# Interface mutations in a minibinder against an ABM domain-containing protein

The target was an ABM domain-containing protein from Bacteroidota, and the sequence used may represent a single domain of it. The binding site comprised a helical segment, the loop following it and an adjoining strand.

Target sequence: MKRKYPMLNLFVLIFISFTMVETANAQHNDRKFRIAKIQVYPQYLEEYKAALAEHAKDAVLLEPGVLALQAVYDKSNPRNVTVFEVYANEEAYQIHLKTKHFLKYKNGTLKMVKSLDLVEVAPIGIEIKNVLSKQ

Starting binder, three helices and 74 residues: MTEEEIKKLLDEGMKKVDEYLANGVTEEGAEKLKVDLAPAAIIAEEYIDNNGASPELEEKFDELAMIYYYAVKY

This is the structural model for those sequences.
Amino acid sequence: MKRKYPMLNLFVLIFISFTMVETANAQHNDRKFRIAKIQVYPQYLEEYKAALAEHAKDAVLLEPGVLALQAVYDKSNPRNVTVFEVYANEEAYQIHLKTKHFLKYKNGTLKMVKSLDLVEVAPIGIEIKNVLSKQ
Amino acid sequence: MTEEEIKKLLDEGMKKVDEYLANGVTEEGAEKLKVDLAPAAIIAEEYIDNNGASPELEEKFDELAMIYYYAVKY
Repeated sequence: MKRKYPMLNLFVLIFISFTMVETANAQHNDRKFRIAKIQVYPQYLEEYKAALAEHAKDAVLLEPGVLALQAVYDKSNPRNVTVFEVYANEEAYQIHLKTKHFLKYKNGTLKMVKSLDLVEVAPIGIEIKNVLSKQ
Repeated sequence: MTEEEIKKLLDEGMKKVDEYLANGVTEEGAEKLKVDLAPAAIIAEEYIDNNGASPELEEKFDELAMIYYYAVKY
């Protein structure tokens, strides 16, 4: 039997390694790119789309650190929703998770989401024309 | 515990989700819901890991576990 959900385990790893090789300066925060792959229960599809559209609008409008939150569904299987997310850095992402508009979306859609897969990704190219950047 | 007892535990968890949504979505209510769902999620997961699940039990578990996971992870 396969489990679909990770166990909550905390491991504290303490390792100290000193070498003649100087460690690279830590990158404090790079832009964070994520894809959320969501499957929605059929009876909630229209309500979910409305909630996600409102959330995307609020996040981009109210948070300087949310650079893009673009949501689409597969026209052949509309229950399959994909969200492309760009945050200015990890701190911006952590702030996003604590906003009232995110919590409204998250907690309001608790029963609507059948599955969620969060994939951290790296960009190959990020290009947009001015007509699509108009909100 | 039997599979039927696990199904009832999961059904009771889903009633708490319904009560939360009916009472208005708040951060305080969401924290309470995380606490209230944890026993059902953990007990059902442990049962299924040790005993497997009928399709019906797996569907009920997946629904509650997704809510619990979503509430805890985000």

All structures and binding effects described here were computational predictions, not measurements.

At the start, helix 1 of the binder lay against target Asn107, Leu110 and Lys111, with binder Asp18 forming a salt bridge to the lysine. Helix 3 and the C-terminus met target residues between Phe102 and Leu118. Each trial added mutations to the current lead, initially this design, and was compared with it.

## Helix 1 and the C-terminal end

In trial 1, the predicted effect of L21K + E63D was to weaken binding. Binder Leu21 had rested against target Lys111, and binder Glu63 had grazed target Tyr41 and Lys111. The variant could not be placed reliably. Setting one lysine beside another may have traded nonpolar contact for repulsion, although neither mutation was tested alone.

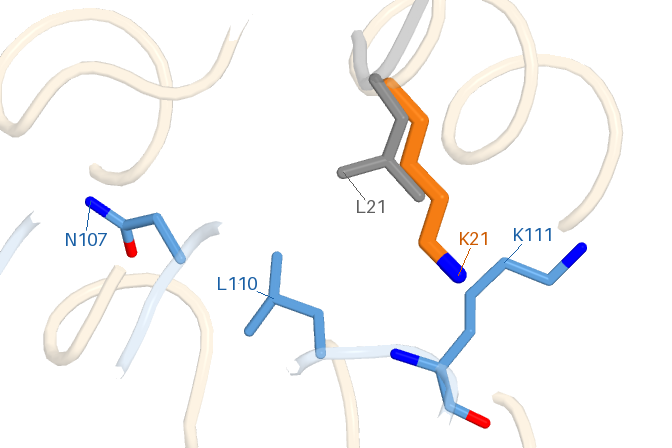
L21K overlaid on the earlier pose, with the old side chain gray, the new one orange and target Asn107, Leu110 and Lys111 blue. Each close-up shows one of several predicted models, with close polar atoms joined by dashes; the text follows the consensus of the predictions, so the two can differ.

For E63D + Y74N, trial 2, the computed call was worse, and no dependable binding mode emerged. The binder's terminal Tyr74 had covered target Phe102, Leu116 and Leu118. Asparagine would cover less of that hydrophobic patch, but E63D, shared with trial 1, could equally have been responsible.

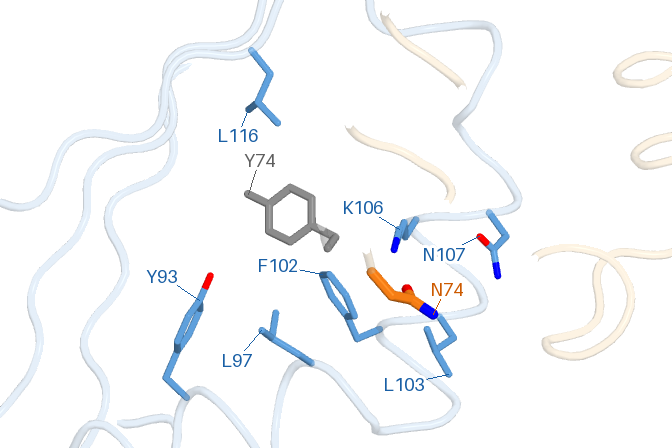
Y74N overlaid on the earlier pose, near target Phe102, Lys106 and Leu116.

In trial 3, the A41L + E63Q + Y74E variant improved predicted binding and became the current lead. Binder residue 74 left the tyrosine's patch for target Tyr93 and Leu97, so an aromatic terminus was not essential. Binder Gln63 only brushed target Tyr41, and binder Leu41 made no stable contact. No single mutation could be credited.

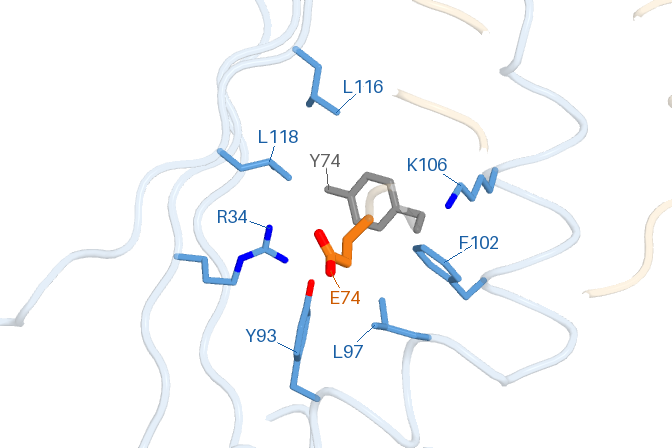
Y74E among target Tyr93, Leu97, Phe102 and Leu118.

After V17E + E74Q, trial 4, modelled binding moved sharply downward, leaving the binder's placement uncertain. Binder Val17 had lain against target Lys111, and binder Glu74 against target Tyr93 and Leu97. Although glutamate can pair with lysine, position 17 may have needed a nonpolar group to meet the lysine's hydrocarbon stem or support the helical bundle.

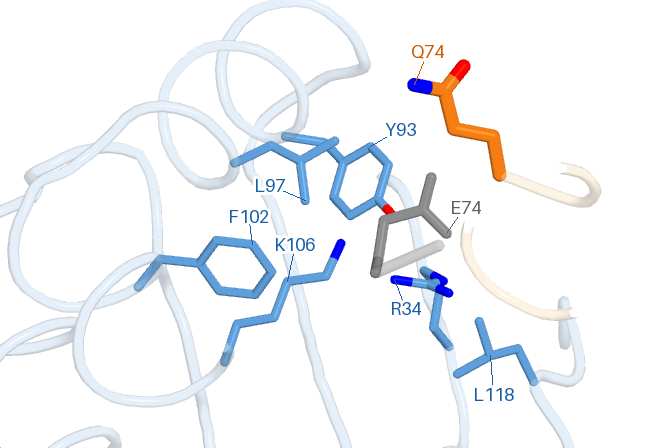
E74Q overlaid on the earlier pose, near target Arg34, Tyr93 and Leu97.

The expected effect of M14W + V72E in trial 5 was to weaken binding greatly. Binder Met14 had only skimmed target Lys111, and binder Val72 had no lasting target contact, so the interface offered little explanation. No reliable complex was obtained; added bulk or charge may have disturbed the binder's own fold.

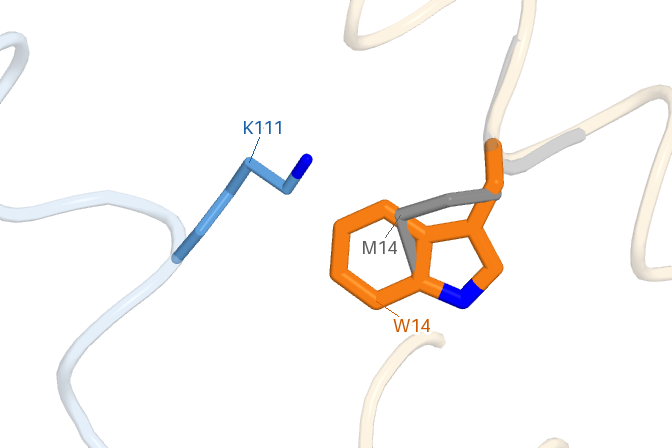
M14W overlaid on the earlier pose, beside target Lys111.

## The surface along target Lys106 to Lys111

For Y70E + K73E, trial 6, the prediction was worse binding, with no well-defined pose. Binder Tyr70 had nestled among target Lys106, Thr109, Leu110, Val113 and Leu116 and hydrogen-bonded to the threonine. The backbones of both mutated residues had bonded to target Lys106. Glutamate probably suited the tyrosine's largely nonpolar surroundings poorly.

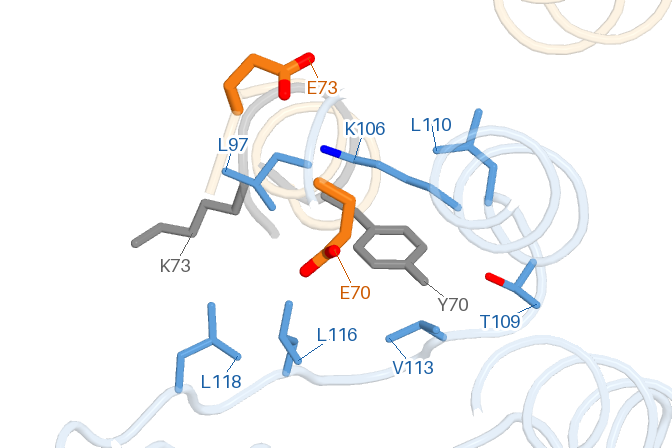
Y70E + K73E overlaid on the earlier pose, with target Lys106, Thr109, Leu110 and Leu116.

In trial 7, the V17L + L21F variant did essentially nothing to predicted binding and was not retained. Binder Phe21 lay on target Gly108 and Lys111, whereas the leucine had met Asn107 and Lys111, and binder Leu17 scarcely reached that lysine. New contacts with target Leu103 and Asn107 may have offset losses that included the salt bridge from binder Asp18.

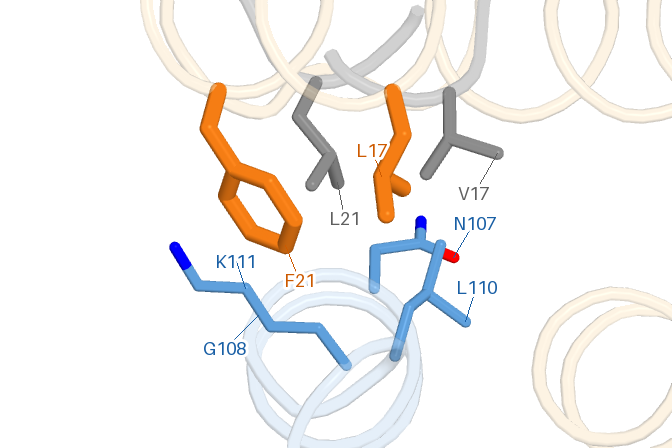
V17L + L21F facing target Asn107, Gly108, Leu110 and Lys111.

After L21F + Y70Q, trial 8, computed binding fell steeply and the binder had no convincing placement. Because L21F had been tolerated in trial 7, Y70Q was the likelier cause. Glutamine can form hydrogen bonds without adding charge, which suggested that the ring of binder Tyr70 mattered in itself.

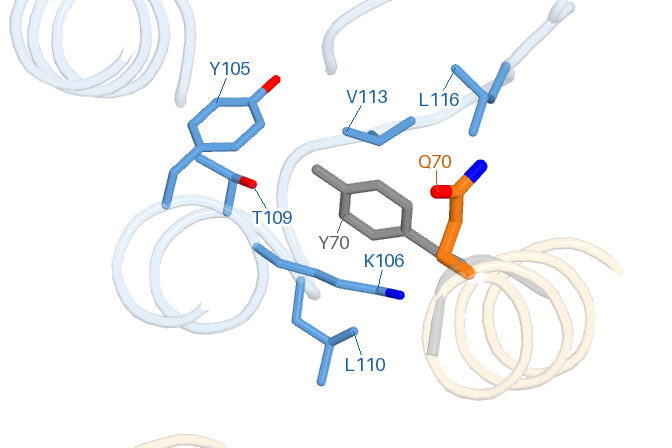
Y70Q overlaid on the earlier pose, among target Lys106, Thr109, Leu110 and Val113.

## The binder's tail and the surface around target Leu110

In trial 9, V25N + E74D was predicted to leave binding about as it was, and the current lead stood. Binder Val25 had pressed against target Asn107, whereas the asparagine only grazed Asn107 and Gly108. The shorter binder Asp74 kept light contact with target Tyr93, Leu97, Phe102 and Lys106. Close packing at these positions appeared dispensable.

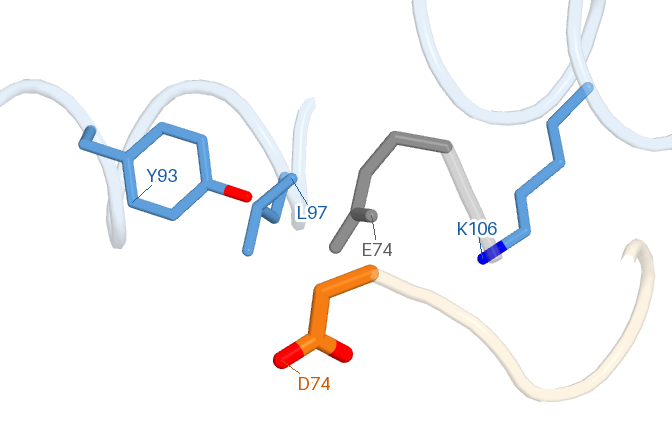
E74D in the new pose with the old binder overlaid, near target Tyr93, Leu97 and Lys106.

For L33F + I67V + E74G, trial 10, the computed call was no real difference, and none was kept. The larger binder Phe33 settled onto target Leu110, binder Val67 preserved contact with that leucine, and binder Gly74 touched its surroundings only lightly. Binder Tyr70 lost target Leu116, while contacts appeared with target Leu10, Phe11 and Asn107. These changes may have cancelled out.

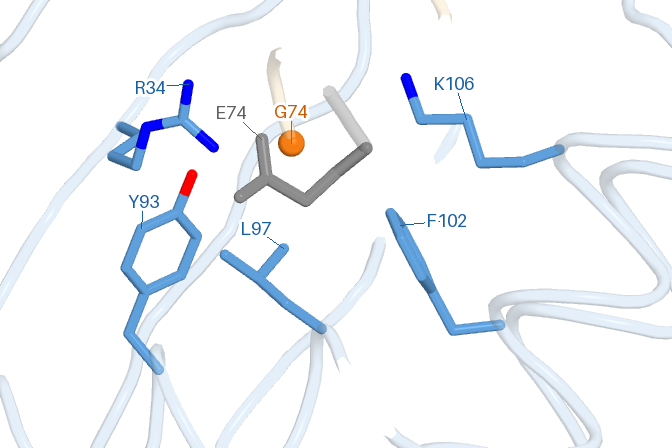
E74G in the new pose with the old binder overlaid, near target Arg34, Tyr93 and Leu97.

In trial 11, the A38E + A71L variant improved modelled binding and became the current lead. Binder Ala71 had hardly reached target Lys106 and Leu110, whereas leucine packed against Leu110, plausibly filling a hydrophobic gap. Binder Tyr20 gained contact with target Asn107, and binder Glu74 lost its packing against target Tyr93. Binder Glu38 had no stable target partner, although an indirect contribution remained possible.

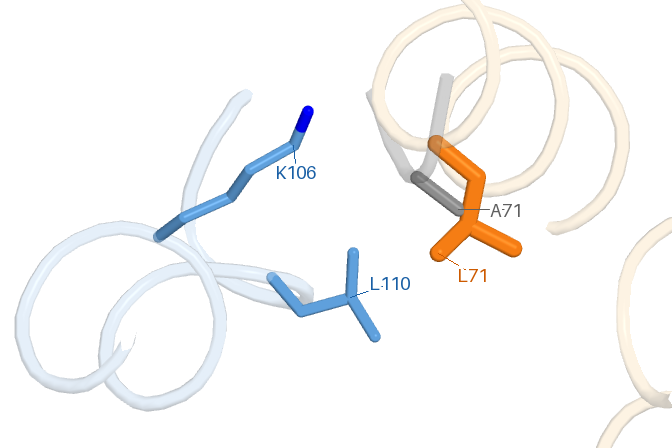
A71L in the new pose with the old binder overlaid, beside target Lys106 and Leu110.

After T26D + E74N, trial 12, predicted binding moved upward, and both mutations were carried forward. Like the glutamate, binder Asn74 rested on target Leu97 and bonded through its backbone to target Arg34 and Tyr93, but it added a hydrogen bond to target Lys106. Binder Asp26 made no persistent target contact, though it might have stabilized the start of helix 2.

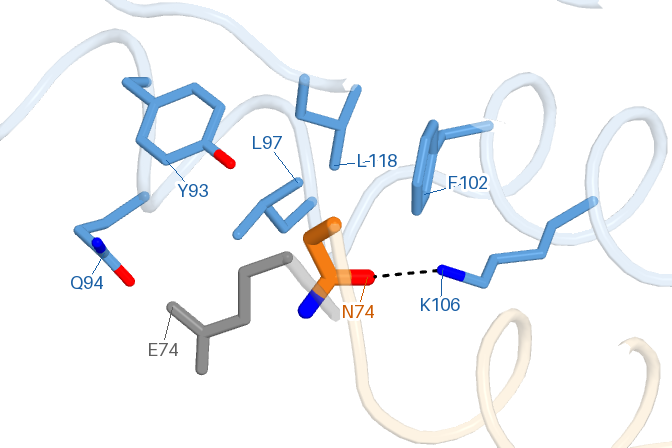
E74N with target Tyr93, Leu97 and Lys106.

## Helix 3 and the target strand

In trial 13, the computed effect of E59D + F61L was to leave binding much the same, so neither mutation was adopted. These helix 3 positions had no lasting contact with the target before or after, consistent with the outcome, although the binder shifted on the site.

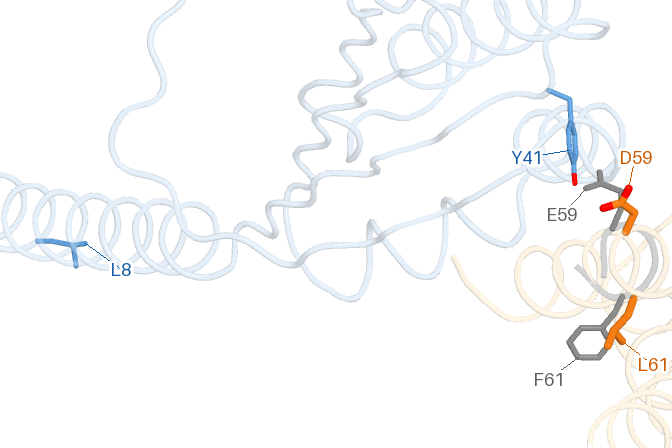
E59D + F61L with target Leu8 and Tyr41.

For D49N + M66L, trial 14, the prediction was far worse binding. Binder Met66 had extended along target Val113, Lys114 and Ser115, whereas leucine retained only Lys114. Binder residue 49 stayed out of the interface, suggesting that a shorter, branched side chain at 66 followed the strand less well than flexible methionine.

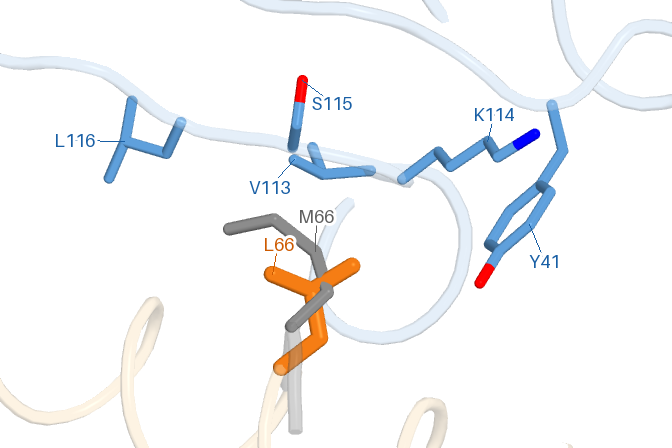
M66L against target Val113, Lys114 and Ser115.

In trial 15, the M66L + N74E variant greatly reduced predicted binding. Binder Leu66 now met target Tyr5 and Val113 but missed Lys114 and Ser115. Binder Glu74 lost the terminal hydrogen bonds, and binder Tyr69 parted from target Leu116. New contacts with target Met7 and Lys111 evidently did not compensate, and M66L was again a likely contributor.

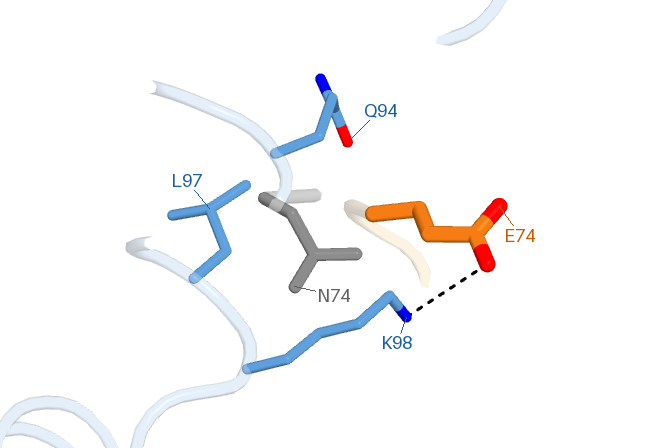
N74E in the new pose with the old binder overlaid, near target Gln94, Leu97 and Lys98.

After M14E + M66F, trial 16, modelled binding moved downward. Binder Phe66 kept the methionine's partners and added target Tyr5 and Leu116, while binder residue 14 lost its faint contact with target Lys111. The contacts did not explain the decline; the rigid ring or the new charge in helix 1 could have been unfavorable.

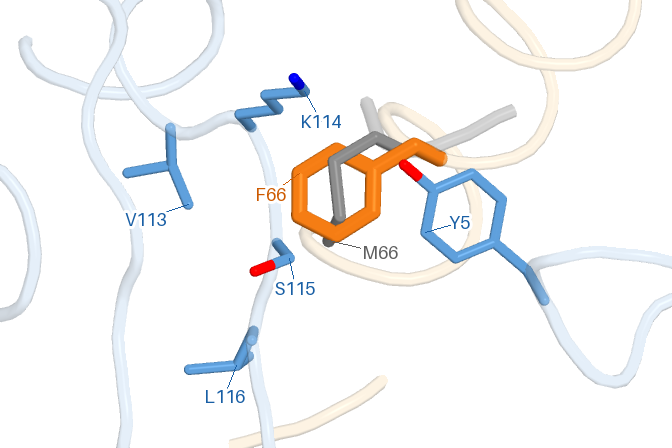
M66F with target Tyr5, Val113, Lys114, Ser115 and Leu116.

## The polar rim and the binder's loops

In trial 17, D18R + A65S + K73R was predicted to weaken binding severely, and no trustworthy complex emerged. Arginine at binder position 18 replaced the salt-bridge partner of target Lys111 with a like charge, a plausible source of repulsion. Binder Lys73 had bonded to target Lys106 through its backbone and binder Ala65 had no stable contact, but effects at either position could not be excluded.

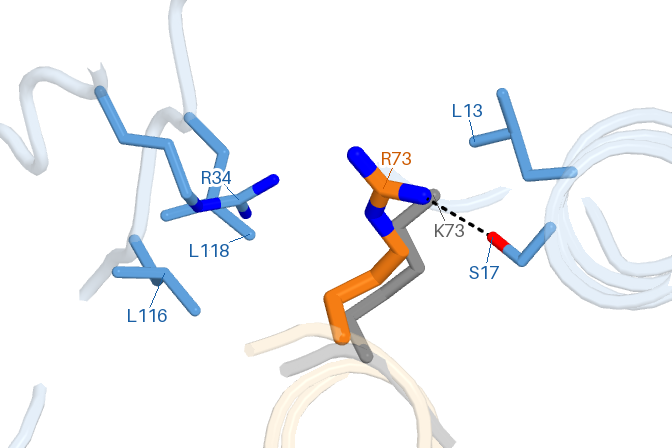
K73R with target Arg34, Leu116 and Leu118.

For V25G + E27V, trial 18, the computed call was far better, making this variant the current lead. Binder Gly25 formed a backbone hydrogen bond to target Asn107 in place of the valine's packing, perhaps because glycine allowed a different loop conformation. Binder Val27 brushed target Leu103, where the glutamate had lacked a stable contact, and binder Leu21 released target Lys111. The two mutations' contributions were not separated.

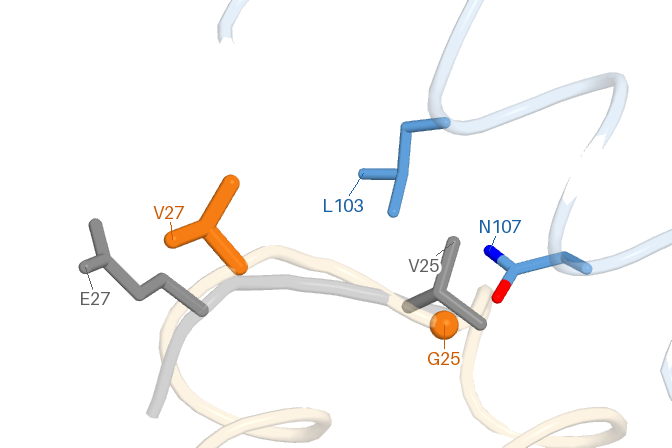
V25G + E27V beside target Leu103 and Asn107.

After D36E + I42E + N74E, trial 19, expected binding declined. Binder Glu74 retained the backbone bonds to target Arg34 and Tyr93 and the contact with target Leu97, while binder positions 36 and 42 remained outside the interface. The contacts therefore gave no explanation, although charging a formerly hydrophobic position in helix 2 might have destabilized the bundle.

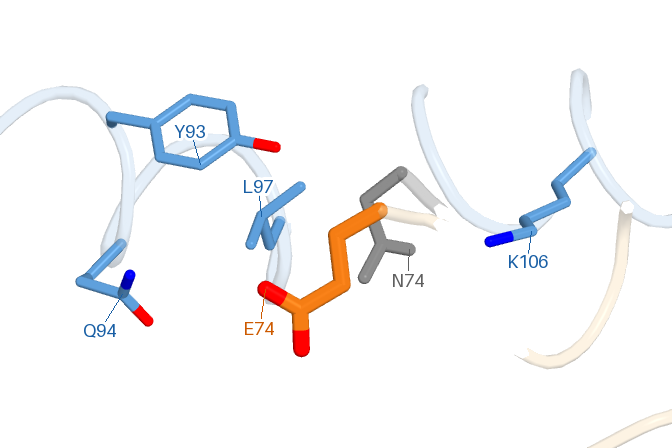
N74E in the new pose with the old binder overlaid, near target Tyr93, Leu97 and Lys106.

## The interface as a whole

The best design came from trial 18 and was predicted to bind far better than the start. It carried V25G + T26D + E27V + A38E + A41L + E63Q + A71L + Y74N.

Final sequence: MTEEEIKKLLDEGMKKVDEYLANGGDVEGAEKLKVDLEPALIIAEEYIDNNGASPELEEKFDQLAMIYYYLVKN

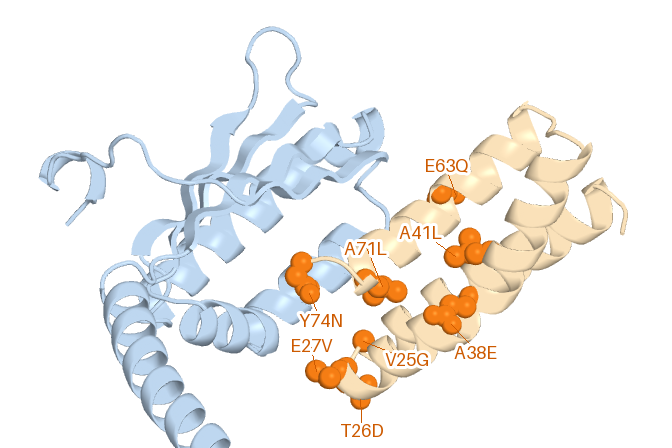
The final complex, with the target pale blue, the binder pale orange and side chains differing from the start as orange spheres.

The predictions favored a hydrophobic cluster of binder Tyr20, Leu21, Ile67, Tyr70 and Leu71 around target Leu110, with binder Tyr70 also hydrogen-bonding to target Thr109. Along the target strand they favored a flexible methionine at binder position 66, with binder Tyr69 covering target Leu116. At the rim, the preferred binder residues were acidic Asp18 opposite target Lys111, Gly25 with its backbone available to target Asn107, and a neutral, polar Asn74 beside target Arg34, Tyr93 and Leu97.

The predictions disfavored variants that removed the ring at binder position 70, put leucine or phenylalanine at 66, placed positive charge at 18 or 21, or introduced glutamate at the hydrophobic positions 14, 17, 42 or 72. Because mutations always came in combination, each of these preferences remained an inference.